User: Which surface of AF_1993, an uncharacterized Archaeoglobus fulgidus protein, does my minibinder cover?

Target: NYYYEANYDKELVAYDEGVFNDRVHFTSELLGPGTYRIIAGGTGIVEDIEIIDRSGNVVAKHEDTTNLLYGSSNSFVVRVNYAPPNPGEEYEATIEIYRYVEK

Starting binder: SKVVIVIIIEADSYEEASRLLFEILSFALELARKLGIIFSYKVKVEDGTIEIEIFVEAEDPEVAREFAKKIEQLAREIADQMGVKVEIVIIVGEDPEEALELAERAYELARRLREE

Here is the predicted structure of the unmutated complex.
């Protein structure tokens, strides 16, 4: 993580946050080809980070990280799914998406 | 047809490893654009290594294999020019989890042999 920031600039391309008590998701705009950092945070459970193609199909699902370095040769949409830590419990959810560009 | 390419970069400097990573990805993106190939990638960073998992889909499996070979050739050429060691494993199959498991075992073997 550290050395990516030393060698490349990051451009914030999506940000959102909110307080919820049920399952929710955040969905990005269509992102162009390139390398992205996707950071899902807050006090809730991040169930997965989904990659969705232009046709609306889920083509990848990442359940093992909340800080994903991902890229594609094609355009895609990011969807992050959140759940409360306990049924009905209020929680905060955040999403940050950065695009890496050469310095 | 699906091809999984695992590239593991081990370098004395994370700056050098990062530069090699982005050179490889820039080339792959341009080549994919020219060949009409769809690919995606996931990058994992762990102590001392960068692992790139590249997933390629092509109608013709030979196109996917040629893409993988060109990526491998470029990665080794740039690594040699930079003095950066790289381990490359090409796994062809439909099951990425099996491919990644095989790649990890191949990497560990290659690392042990290099230290001898």
């Amino acid at each position: 993580n550290y050395y990516y920031e030393a060698n490349y600039d990051k451009e914030l391309v999506a940000y959102d946050e909110g307080v919820f008590n049920d399952r929710v998701h955040f969905t990005s705009e269509l992102l162009g080809p390139g390398t992205y950092r996707i950071i899902a945070g807050g006090t809730g459970i991040v169930e997965d980070i989904e990659i969705i193609d232009r046709s609306g199909n889920v083509v990848a699902k990442h359940e093992d990280t909340t800080n994903l370095l991902y890229g594609s040769s094609n355009s895609f949409v990011v969807r992050v799914n959140y759940a409360p830590p306990n049924p009905g419990e209020e929680y905060e959810a955040t999403i940050e998406i950065y695009r890496y560009v050469e310095k | 047809s699906k091809v999984v390419i695992v590239i593991i970069i081990e370098a004395d400097s994370y700056e050098e490893a990062s530069r090699l990573l982005f050179e490889i990805l820039s080339f792959a993106l341009e080549l994919a654009r020219k060949l009409g190939i769809i690919f995606s990638y996931k990058v994992k960073v762990e102590d001392g290594t960068i692992e790139i998992e590249i997933f390629v889909e092509a109608e013709d499996p030979e196109v996917a294999r040629e893409f993988a070979k060109k990526i491998e050739q470029l990665a080794r050429e740039i690594a040699d020019q930079m003095g950066v060691k790289v381990e490359i494993v090409i796994i062809v199959g439909e099951d990425p989890e099996e491919a990644l498991e095989l790649a990890e075992r191949a990497y560990e073997l290659a690392r042990r042999l290099r230290e001898e």

Model: Mainly the target's stretch from Leu68 to Asn74, which pairs with the binder's second strand, and a patch of Tyr3, Tyr4 and Tyr8 under the binder's first helix. All structures and outcomes here are predictions, so experiments could disagree.

User: Does F39T with V43K weaken the interaction?

Model: Yes, it is predicted to weaken. In the template, meaning the best design so far, binder Phe39 and Val43 pair with and lie against target Ser73 and Leu69, respectively. The mutant has no reliable placement; a charge beside that leucine may be unfavorable.

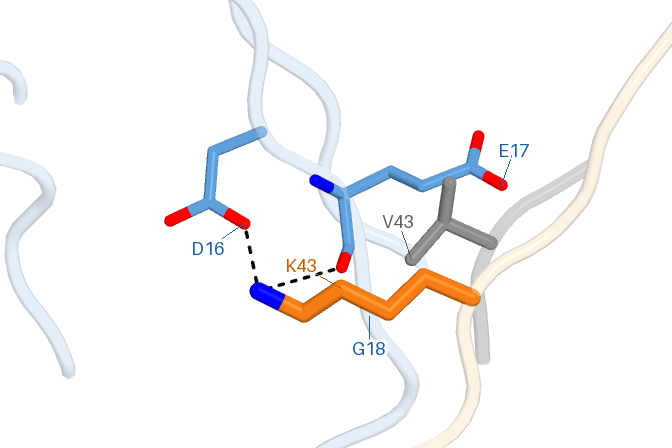
V43K near target Asp16, Glu17 and Gly18, with the old binder overlaid on the new pose (old side chain gray, new orange, target residues blue). Each close-up shows one of several predicted models, with close polar atoms joined by dashes; the text follows the consensus of the predictions, so the two can differ.

User: Does S18I with V43I make it a weaker binder?

Model: No, a far stronger one in the predictions, and this becomes the template. On the binder's helix, Ser18 touches target Tyr3, whereas Ile18 meets Tyr4 and Tyr8, whose rings plausibly suit a hydrophobic partner. Binder Ile43 keeps valine's contacts with target Leu69. Either substitution could supply the gain.

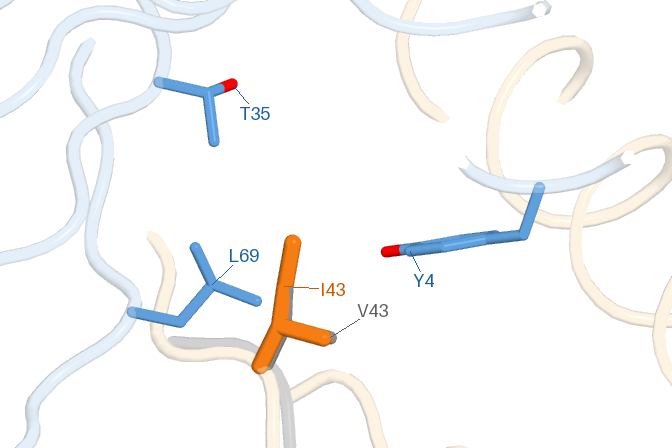
V43I with target Tyr4, Thr35 and Leu69.

User: Is the F39M, Y41Q mutant worth synthesizing for tighter binding?

Model: No, it is expected to bind far worse. Binder Phe39 rests on target Ser73, while binder Tyr41 hydrogen-bonds to target Thr35 and covers Gly71 and Ser72. The replacements' contacts are uncertain, but flexible chains may substitute poorly for those rings.

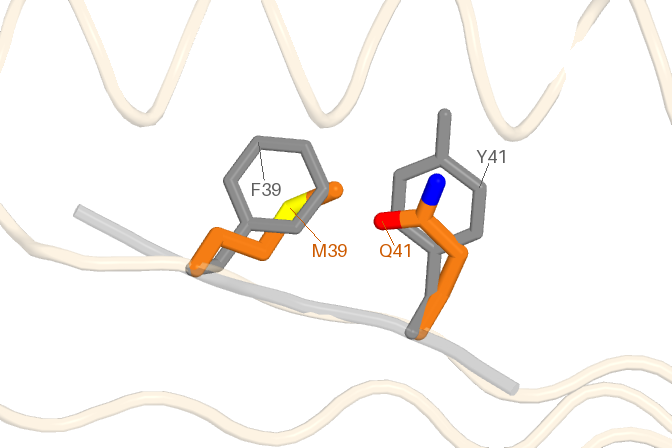
Y41Q and F39M, with the old binder overlaid on the new pose.

User: Does S40I loosen the interaction?

Model: Yes, predicted binding drops sharply. Binder Ser40 sits against target Tyr70 and Ser72, and the mutant finds no convincing fit. Isoleucine branches close to the backbone and may crowd this spot.

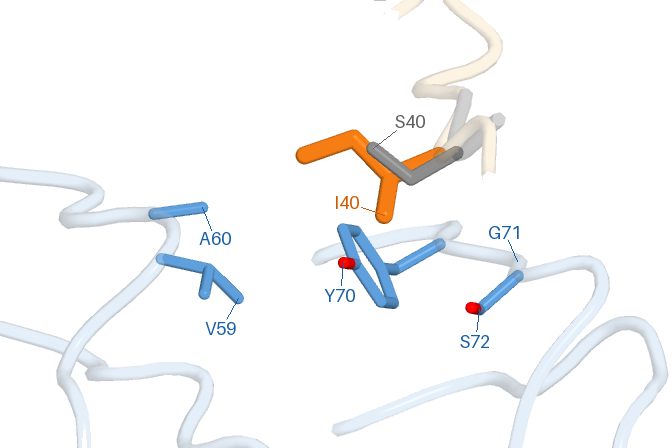
S40I with target Val59, Tyr70 and Ser72.

User: Does Y41F make the binder weaker?

Model: Yes, far weaker as modelled. The substitution removes only the hydroxyl of binder Tyr41, yet the complex becomes uncertain. That suggests its hydrogen bond to target Thr35 helps position the strand.

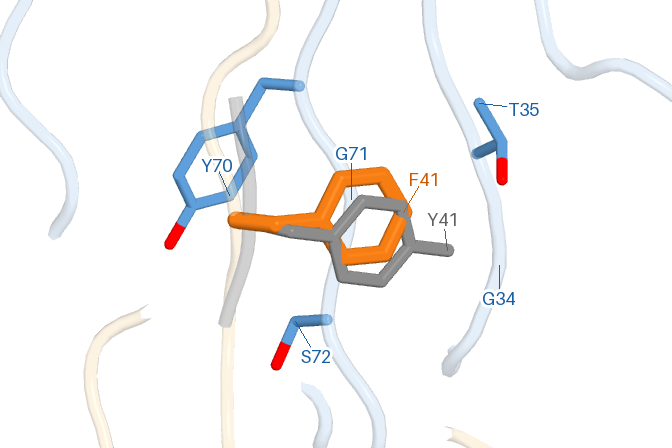
Y41F with target Gly34, Thr35 and Gly71.

User: Is I43V with K44N worth making?

Model: No, it is predicted to bind worse. Binder Val43 pairs with target Leu69 as isoleucine does, and neither residue at binder position 44 has a lasting partner. The smaller valine might pack less fully, but the contacts don't settle the cause.

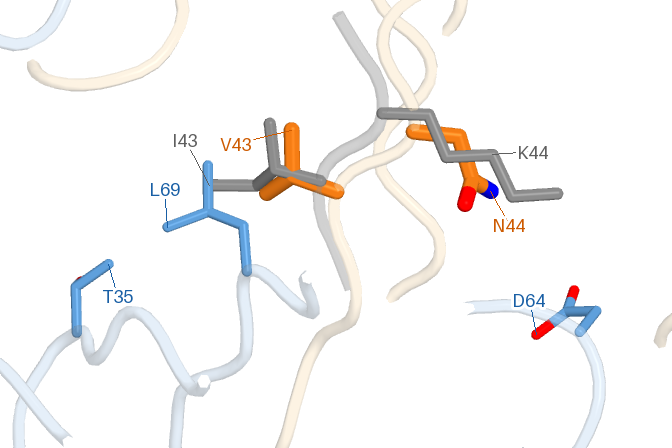
I43V and K44N with target Thr35, Asp64 and Leu69.

User: Does F39I with S40M weaken the interaction?

Model: No, the modelled interaction tightens, and both substitutions join the template. Binder Ile39 gives up phenylalanine's packing on target Ser73 but makes backbone hydrogen bonds to both Ser72 and Ser73. Binder Met40 keeps target Tyr70 and trades Ser72 for Val59, perhaps because an unbranched hydrophobic chain can reach outward without crowding. The gain comes despite binder Lys42 losing its salt bridge to target Asp64.

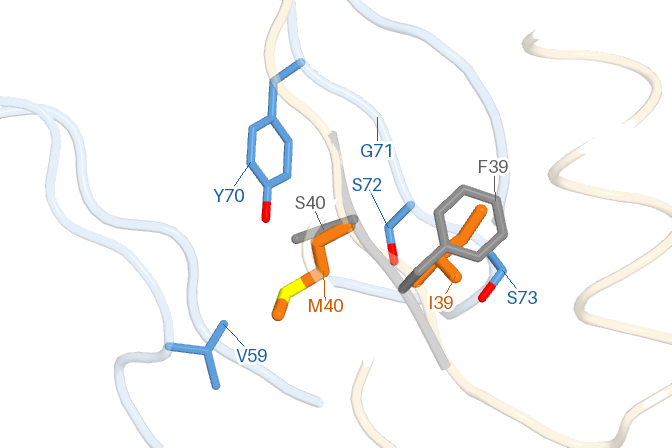
F39I and S40M with target Val59, Tyr70, Ser72 and Ser73.

User: Do I39M and M40S give a weaker binder?

Model: Yes, much weaker by prediction. Binder Ser40 hydrogen-bonds to target Tyr70 but cannot reach Val59, and binder Met39 lacks the backbone bond to target Ser72. Binder Leu29 and Tyr41 also lose contact with target Ser73 and Gly34, respectively, so the cost may be spread out.

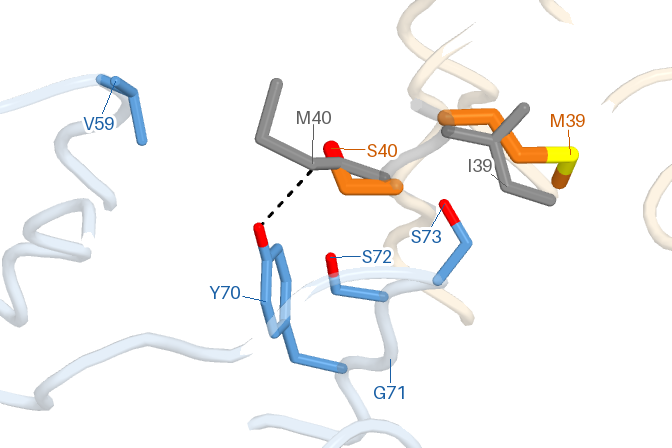
M40S and I39M with target Val59, Tyr70 and Ser72.

User: For tighter binding, should I synthesize K42V with I43L?

Model: No, expect worse binding. Binder Val42, like the lysine, only grazes the area around target His62, and binder Leu43 retains the pairing and packing with target Leu69. Such similar contacts leave the decline unexplained.

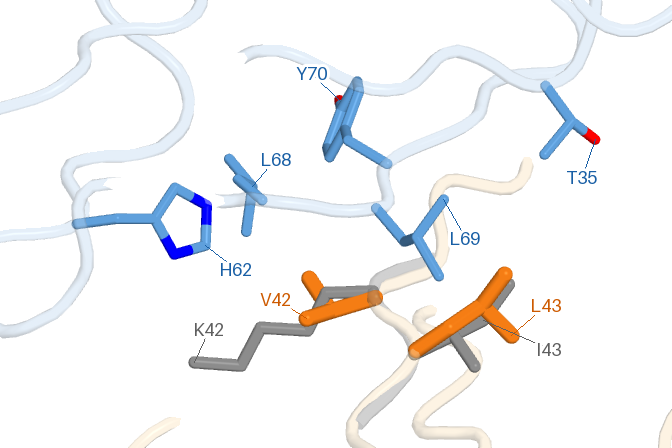
K42V and I43L with target His62, Leu68 and Leu69.

User: Does L29N weaken the interaction?

Model: Yes, the computed interaction weakens. Leu29 on the binder's helix rests against target Ser73, while asparagine merely brushes Ser72 and Ser73. Binder Met40 also loses target Tyr70. Leucine's nonpolar bulk probably supports this end of the interface.

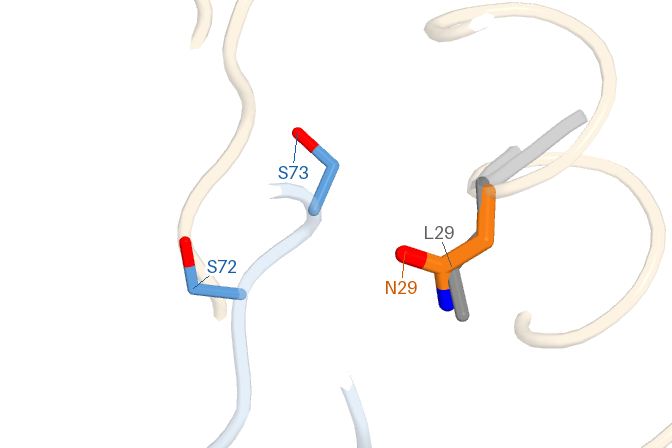
L29N with target Ser72 and Ser73.

User: Is the binder weaker with S26R and K42R?

Model: No, it is predicted to be stronger, and this mutant becomes the template. Where lysine makes only glancing contact, binder Arg42 lies against target His62 and Leu68 and forms a salt bridge with Asp64. Binder Arg26 just reaches target Glu102, whereas serine has no steady partner. Arginine's broad, charged tip at 42 seems the likelier contributor, though neither substitution appears alone.

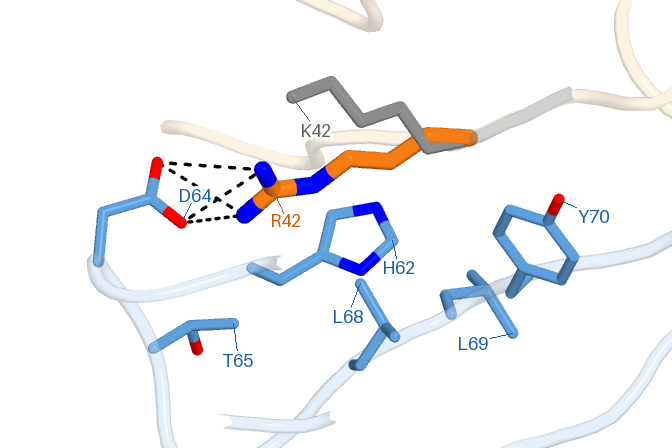
K42R with target His62, Asp64 and Leu68.

User: Would Y14L with R42L be worth synthesizing?

Model: Probably not; predicted binding is slightly worse. Binder Leu42 still covers target His62 and Leu68 but cannot pair with Asp64's charge, so retained packing may cushion the loss. Binder Tyr14 skims target Asn1 and Tyr3, and its replacement skims only Tyr3.

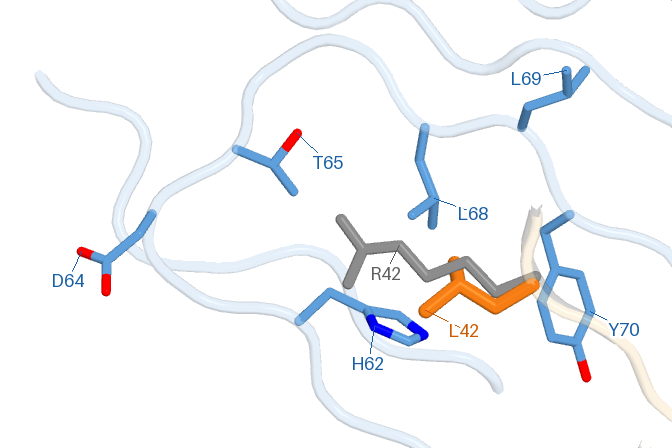
R42L with target His62, Asp64 and Leu68.

User: Do E15M and R19T weaken the interaction?

Model: No, it is essentially unaffected in the predictions, and the template stays. Binder Glu15 and Arg19 both touch target Tyr3. Methionine adds target Tyr4 while threonine loses steady contact, so the changes may cancel.

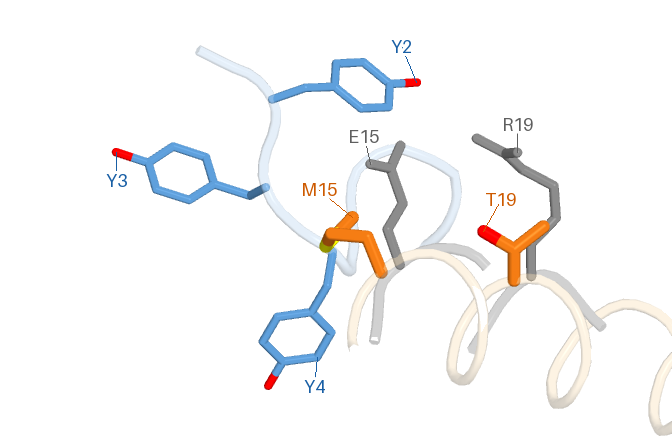
E15M and R19T with target Tyr2, Tyr3 and Tyr4.

User: Does Y41F with R42T make it a weaker binder?

Model: Yes, weaker as computed. Binder Phe41 keeps the strand pairing with target Gly71 but loses the hydrogen bonds to Thr35 and the Gly34 backbone. Binder Thr42 retains target His62 but loses Leu68 and the Asp64 salt bridge. Both sets of losses plausibly matter.

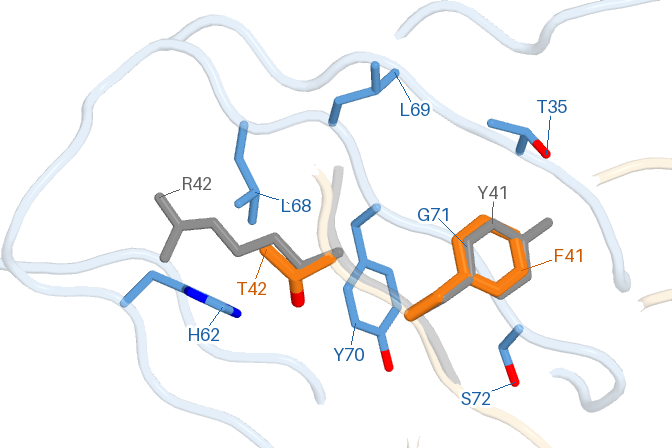
Y41F and R42T with target Thr35, His62, Leu68 and Gly71.

User: Which design comes out best, and what does this target want?

Model: The best carries S18I, S26R, F39I, S40M, K42R and V43I. Its interface is modelled with confidence, and its predicted binding is far better than the start's.

Best design: SKVVIVIIIEADSYEEAIRLLFEILRFALELARKLGIIIMYRIKVEDGTIEIEIFVEAEDPEVAREFAKKIEQLAREIADQMGVKVEIVIIVGEDPEEALELAERAYELARRLREE

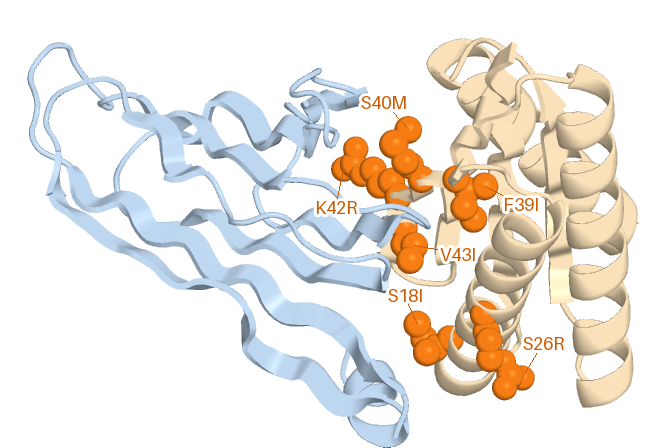
The final complex, target pale blue and binder pale orange, with side chains that differ from the start as orange spheres.

The predictions favor a binder strand whose positions 39, 41 and 43 pair with the backbone of target Ser73, Gly71 and Leu69. The clearest side-chain preference is binder Tyr41, with its hydroxyl directed at target Thr35 and Gly34. Judging from paired substitutions, they also favor isoleucines at 39 and 43, methionine at 40 reaching target Val59 and Tyr70, and arginine at 42 spanning target His62, Leu68 and Asp64.

On the binder's helix, the favored design uses hydrophobic side chains: Ile18 and Phe22 against the target's tyrosine patch, and Leu29 beside target Ser73. In the binder, the predictions argue against removing the hydroxyl at 41, putting isoleucine at 40 or asparagine at 29 and, less certainly, shortening 42 or placing a charge at 43.